# Designing a nanobody against a Streptomyces RHCP target

The target was an RNHCP domain-containing protein from Streptomyces.

Target sequence: MPENHDITIRGRLLAPDGSVVTCPVCDASTQLTVYGPDGGAGRLMCPDGHHFAPPAPIDPVDLLARAVADPRTEFLG

Starting nanobody, numbered sequentially along the chain: QVKLQQSGGGLVQPGGSLRLSCAASESFSKFVAMGWYRQAPGNQRELVATILFRGIIIYADSVKGRFTISRDNAKNTVYLQMNNLEPGDTAVYYCNLRRARSSTDGSNYWGQGTQVTVSS

All structures and binding outcomes described here were predicted by computer, and none was measured.

## 1. Ser107 to Trp

The first mutant changed Ser107 to Trp in the binder's CDR3, and it was predicted to bind more tightly. Serine had made no lasting contact, whereas tryptophan lay against the target's loop at Arg72, Thr73 and Glu74. Its broad ring probably covered surface that serine was too small to reach. This became the working design.

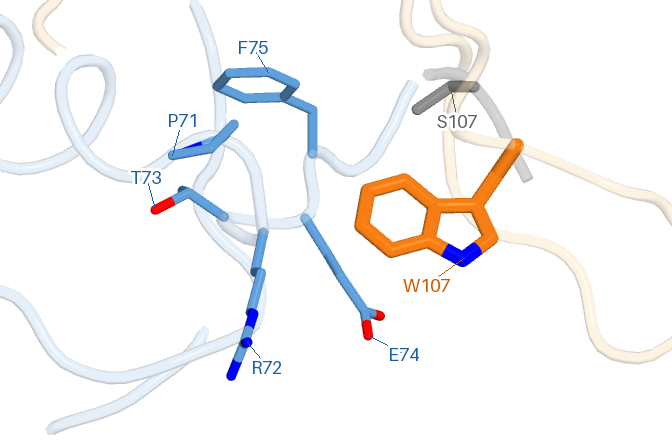
Ser107 to Trp beside target Pro71 through Phe75, with the old side chain gray, the new one orange and the target's residues blue. These views use one predicted model apiece and draw its polar contacts as dashes; some don't hold up in repeat predictions, and the text doesn't count them.

## 2. Arg54 to Tyr, Trp107 to Leu, Asn108 to Pro

With Arg54 to Tyr in CDR2, plus Trp107 to Leu and Asn108 to Pro in CDR3, computed binding went down. Tyrosine contacted target His5 and Asp38 but gave up arginine's salt bridge to Asp6. Leucine lost tryptophan's packing, and proline lost asparagine's hydrogen bond to the backbone of target Pro71. The CDR3 losses offered a plausible explanation, though no change was isolated.

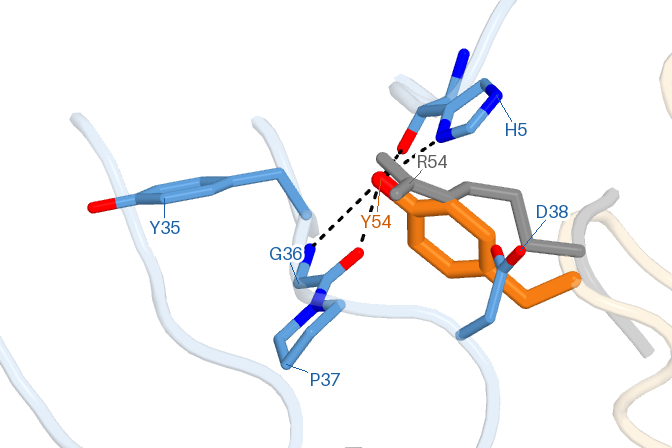
Arg54 to Tyr near target His5 and Tyr35 through Asp38, with the old binder laid onto the new pose.

## 3. Gly55 to Ala, Ile58 to Phe, Arg98 to Tyr

Next came Gly55 to Ala and Ile58 to Phe in CDR2, with Arg98 to Tyr in CDR3, giving a far poorer predicted binder. In the working design, Ile58 rested on target Leu64 and Ala65, while Arg98 hydrogen-bonded to the target backbone at Val68, Asp70, Pro71 and Thr73. The mutant could not be placed reliably, so its contacts were unknown, but tyrosine seemed unlikely to reproduce that network.

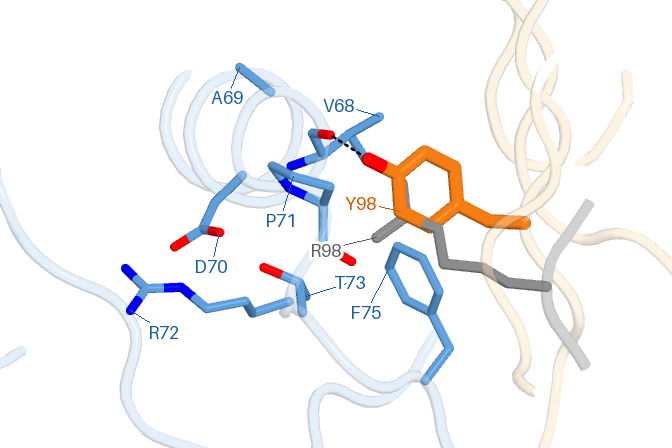
Arg98 to Tyr among target Val68 through Thr73 and Phe75.

## 4. Gly55 to Ala, Ile56 to Gly

Pairing Gly55 to Ala with Ile56 to Gly in CDR2 left computed binding about the same. Position 55 only grazed target His5 either way. Removing the isoleucine side chain gave up packing against target His5 and Leu64, which suggested those contacts mattered little. The working design stayed as it was.

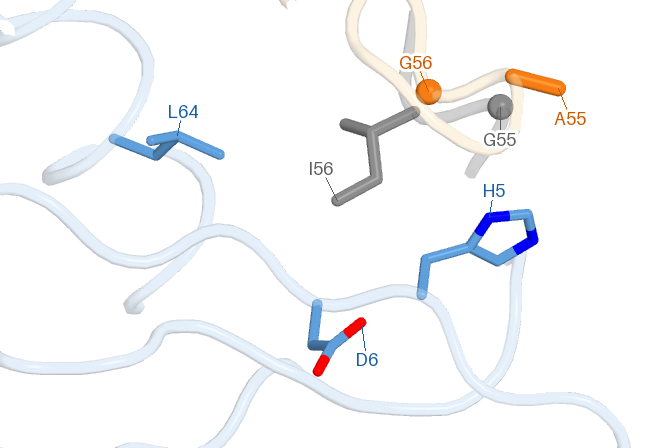
Gly55 to Ala and Ile56 to Gly near target His5, Asp6 and Leu64.

## 5. Arg54 to Phe

Arg54 to Phe, alone in CDR2, produced a better predicted binder. Arginine had made hydrogen bonds with target Asn4 and His5 and a salt bridge with Asp6. Phenylalanine instead lay along target His5, Asp6 and Ile7. Exposed polar bonds compete with water, so covering this stretch with a nonpolar ring may have been worth more. Phe54 joined Trp107 in the working design.

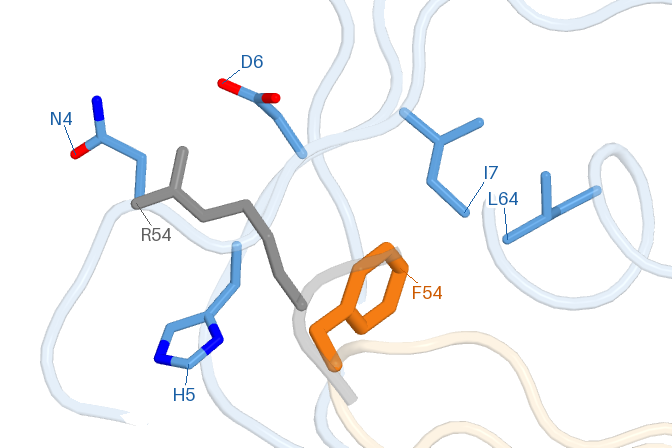
Arg54 to Phe beside target Asn4 through Ile7 and Leu64.

## 6. Ala33 to Ile, Ser102 to Thr

The mutant carrying Ala33 to Ile in CDR1 and Ser102 to Thr in CDR3 was predicted to bind more weakly. Isoleucine kept alanine's contact with target Phe75 and also reached Val68. However, binder Leu52 came off target Ile7 and Val68, and binder Arg98 came off Phe75. Position 102 had no stable contact in either form, so crowding at 33 was the likelier cause.

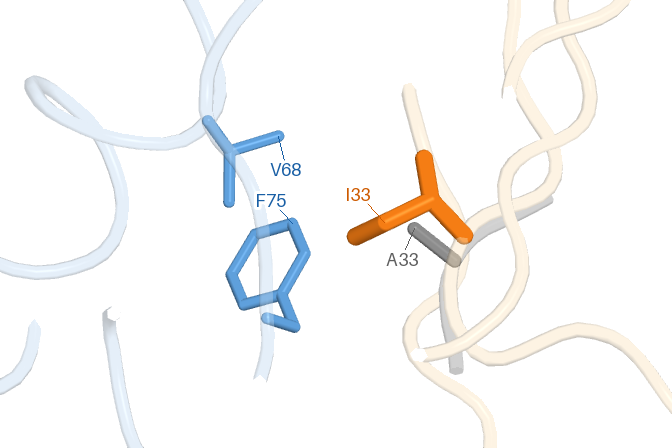
Ala33 to Ile next to target Val68 and Phe75.

## 7. Arg98 to Asp

Changing only Arg98 to Asp in CDR3 made the nanobody far less likely to bind, by the model. No dependable arrangement of the complex emerged. Arginine had offered hydrogen bonds to the target backbone while leaning on target Pro71 and Phe75. Short, negative aspartate could not donate those bonds and would probably repel the carbonyl oxygens.

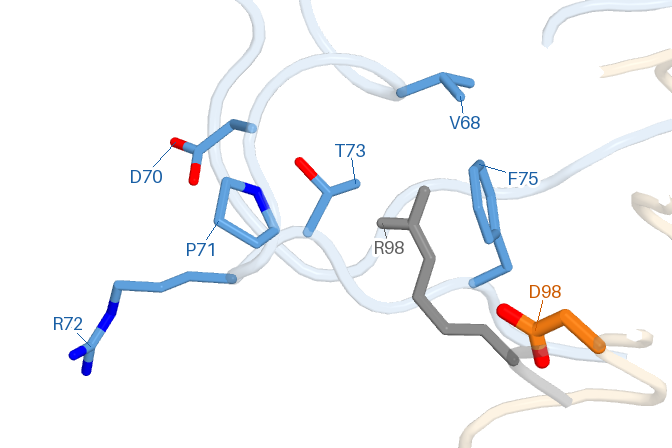
Arg98 to Asp among target Val68, Asp70 through Thr73, and Phe75.

## 8. Leu52 to Ser, Phe54 to Trp, Asn96 to Leu

Leu52 to Ser and Phe54 to Trp in CDR2 came with Asn96 to Leu in CDR3, and computed binding went down sharply. Leu52 had touched target Ile7, Leu64 and Val68, Phe54 had covered His5 through Ile7, and Asn96 had merely brushed Pro71. Putting serine on a hydrophobic patch may have hurt, as may tryptophan's bulk, but the mutant's placement was too uncertain to tell.

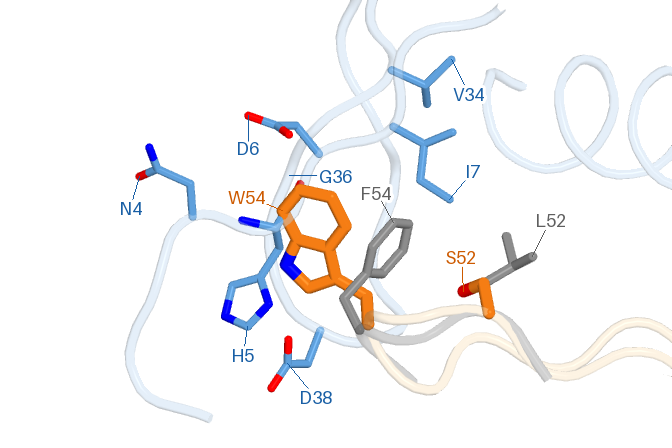
Phe54 to Trp and Leu52 to Ser near target Asn4 through Ile7, Val34, Gly36 and Asp38, with the mutant laid onto the earlier design's pose.

## 9. Arg101 to Lys

Arg101 to Lys in CDR3 made no appreciable difference to predicted binding. Lysine preserved both the salt bridge to target Glu74 and the main-chain hydrogen bond with Phe75, so either positive residue seemed to serve. A close approach to the like charge of target Arg10 disappeared without evident benefit, and the change was not kept.

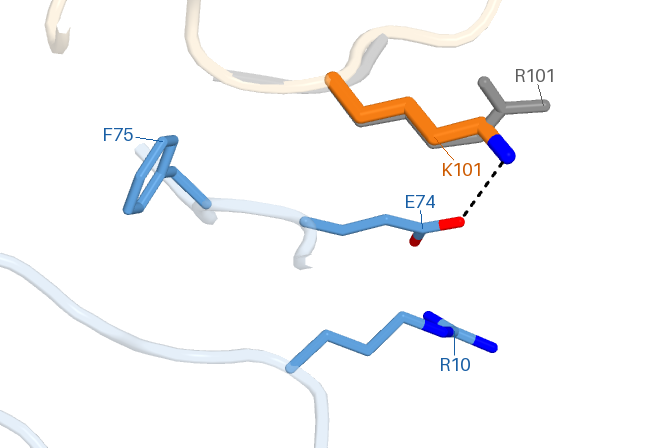
Arg101 to Lys with target Arg10, Glu74 and Phe75.

## 10. Arg98 to Tyr, Arg101 to Trp

Combining Arg98 to Tyr with Arg101 to Trp in CDR3 gave a mutant far inferior by the score. It yielded no trustworthy complex to inspect. Presumably the aromatic rings could replace neither Arg98's bonds to the target backbone nor Arg101's salt bridge to target Glu74.

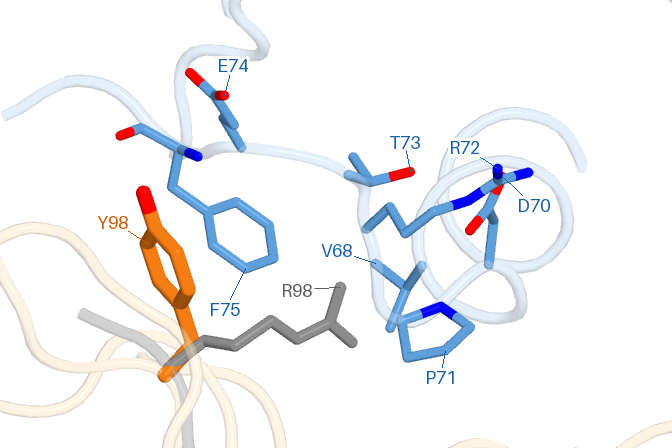
Arg98 to Tyr near target Val68 and Asp70 through Phe75, with the mutant laid onto the earlier design's pose.

## 11. Phe31 to Met

After Phe31 to Met in CDR1, computed binding held roughly level. Neither side chain engaged the target consistently, which fitted the result. The working design kept phenylalanine.

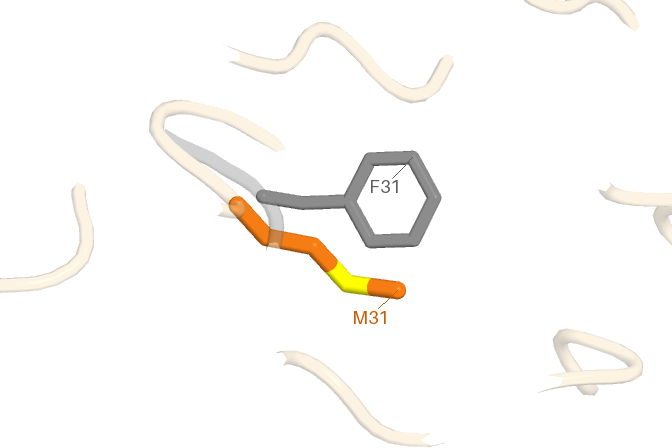
Phe31 to Met, with no target residue close enough to be drawn.

## 12. Phe53 to Trp, Phe54 to Leu

Phe53 to Trp and Phe54 to Leu, neighbours in CDR2, gave a comparable predicted binder. Tryptophan retained target Ile7 and added Asn4, while binder Ile58 lost touch with target Val68. Leucine covered target His5 through Ile7 as phenylalanine had, suggesting that position 54 needed nonpolar bulk more than a ring. Neither change was carried forward.

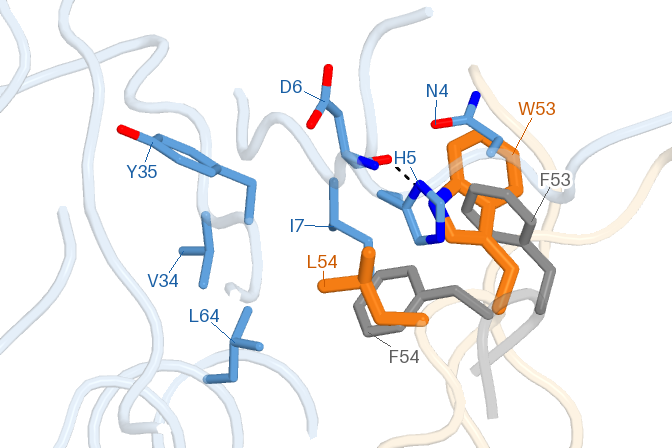
Phe54 to Leu and Phe53 to Trp near target Asn4 through Ile7, Val34, Tyr35 and Leu64.

## 13. Val32 to Trp, Phe53 to Tyr, Phe54 to His

With Val32 to Trp in CDR1, and Phe53 to Tyr and Phe54 to His in CDR2, the nanobody was predicted to bind more weakly. Each original residue had pressed against target Ile7. Now tryptophan met target Phe75 and Gly77, tyrosine only skimmed Ile7, and histidine held just His5. Uncovering Ile7 may have contributed, although binder Ile58 and Ala100 also lost their contacts with target Val68 and Leu76, respectively.

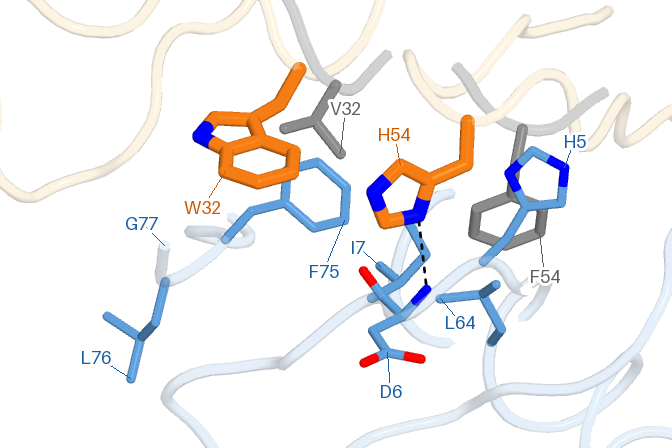
Phe54 to His and Val32 to Trp with target His5 through Ile7, Leu64, and Phe75 through Gly77.

## 14. Arg98 to Gln

Arg98 to Gln, on its own in CDR3, made a much poorer predicted binder, with no credible placement on the target. Glutamine can donate hydrogen bonds and carries no negative charge, so repulsion could not explain every loss at this position. The target backbone between Val68 and Thr73 apparently called for arginine's reach and its positive, donor-rich tip.

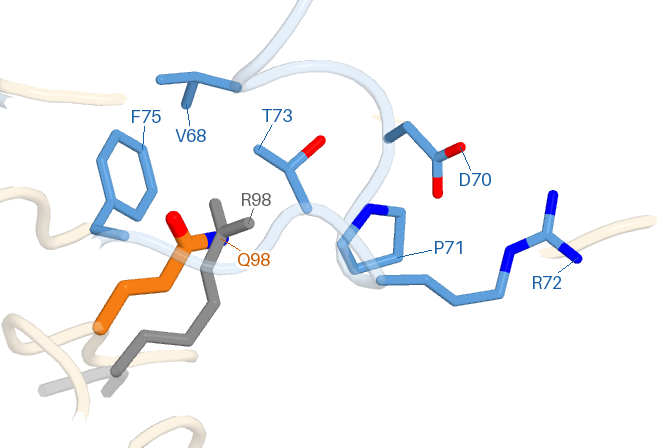
Arg98 to Gln among target Val68, Asp70 through Thr73, and Phe75.

## 15. Ile56 to Leu, Ala100 to Pro

When Ile56 to Leu in CDR2 accompanied Ala100 to Pro in CDR3, computed binding went up. Leucine settled against Val61 on the target's helix, which isoleucine had only brushed. Proline kept alanine's contact with target Leu76, added Gly77, and may have stiffened the loop. Binder Phe54 meanwhile lost contact with target Asp6. The credit could not be divided, and both changes entered the working design.

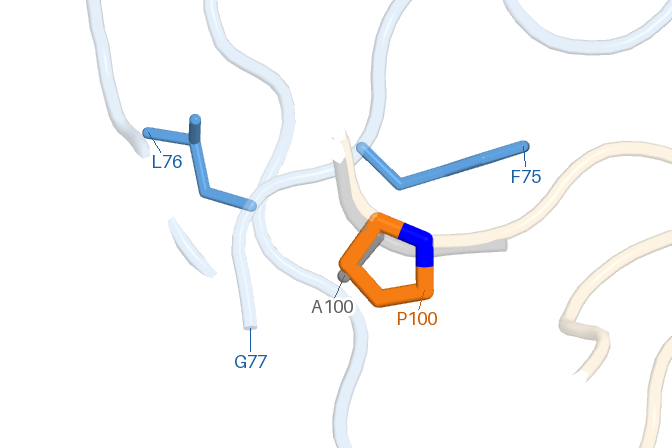
Ala100 to Pro beside target Phe75, Leu76 and Gly77.

## 16. Phe28 to Ile, Thr50 to Asn, Phe53 to Asn

Phe28 to Ile in CDR1, with Thr50 to Asn and Phe53 to Asn in CDR2, proved superior by the score. Position 28 made no persistent contact before or after. Asn50 hydrogen-bonded to the backbone of target Val68, a residue threonine had scarcely reached, and binder Pro100 gained packing on target Phe75. Against that, Asn53 gave up phenylalanine's packing on target His5 and Ile7, binder Ile58 left Val68, and binder Arg101 lost its main-chain bond to Phe75. The gains may have outweighed these losses, though no change was tested alone. All three were kept.

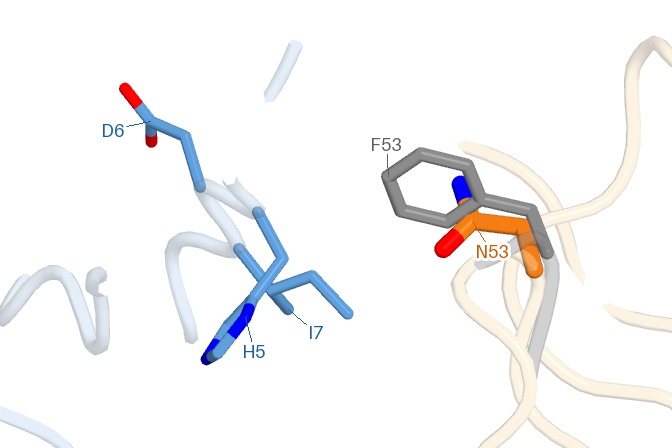
Phe53 to Asn beside target His5, Asp6 and Ile7.

## The final design and what the target favored

That last mutant was the best overall, carrying Ile28, Asn50, Asn53, Phe54, Leu56, Pro100 and Trp107. It was a far better predicted binder than the start, and its interface was modelled with moderate confidence.

Final sequence: QVKLQQSGGGLVQPGGSLRLSCAASESISKFVAMGWYRQAPGNQRELVANILNFGLIIYADSVKGRFTISRDNAKNTVYLQMNNLEPGDTAVYYCNLRRPRSSTDGWNYWGQGTQVTVSS

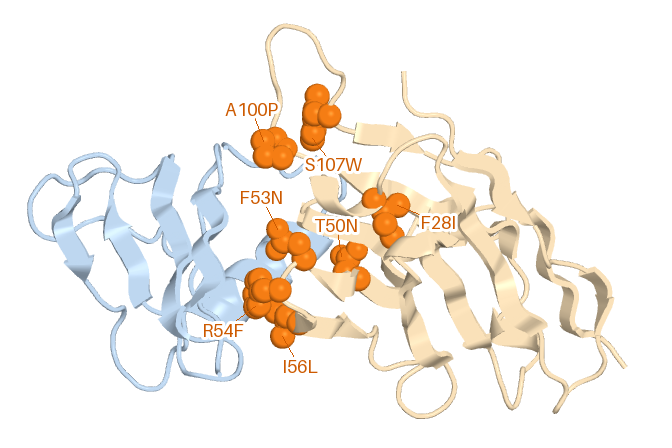
The whole final complex, with the target pale blue, the binder pale orange, and side chains that differ from the start as orange spheres.

So what did this target want? Above all, the predictions favored arginine at binder position 98, bonding to the backbone where the target's helix gave way to a loop. Binder Tyr37, Asn50 and Asn108 supplied further hydrogen bonds to that stretch, while framework Leu47 and Trp110 rested on target Ala69 and Pro71.

Around that centre, the predictions favored tryptophan at binder position 107 against the target loop, and phenylalanine or leucine at 54 over target His5 and Ile7. Aliphatic side chains at 52, 56 and 58 lined the target's helix, proline at 100 met its tail, and either arginine or lysine at 101 paired with target Glu74.

The clearest thing to avoid was replacing Arg98. More tentatively, because these changes came in combinations, the predictions argued against extra bulk at binder positions 32 and 33, polar residues at 52 and 54, and giving up the contacts of Trp107 and Asn108.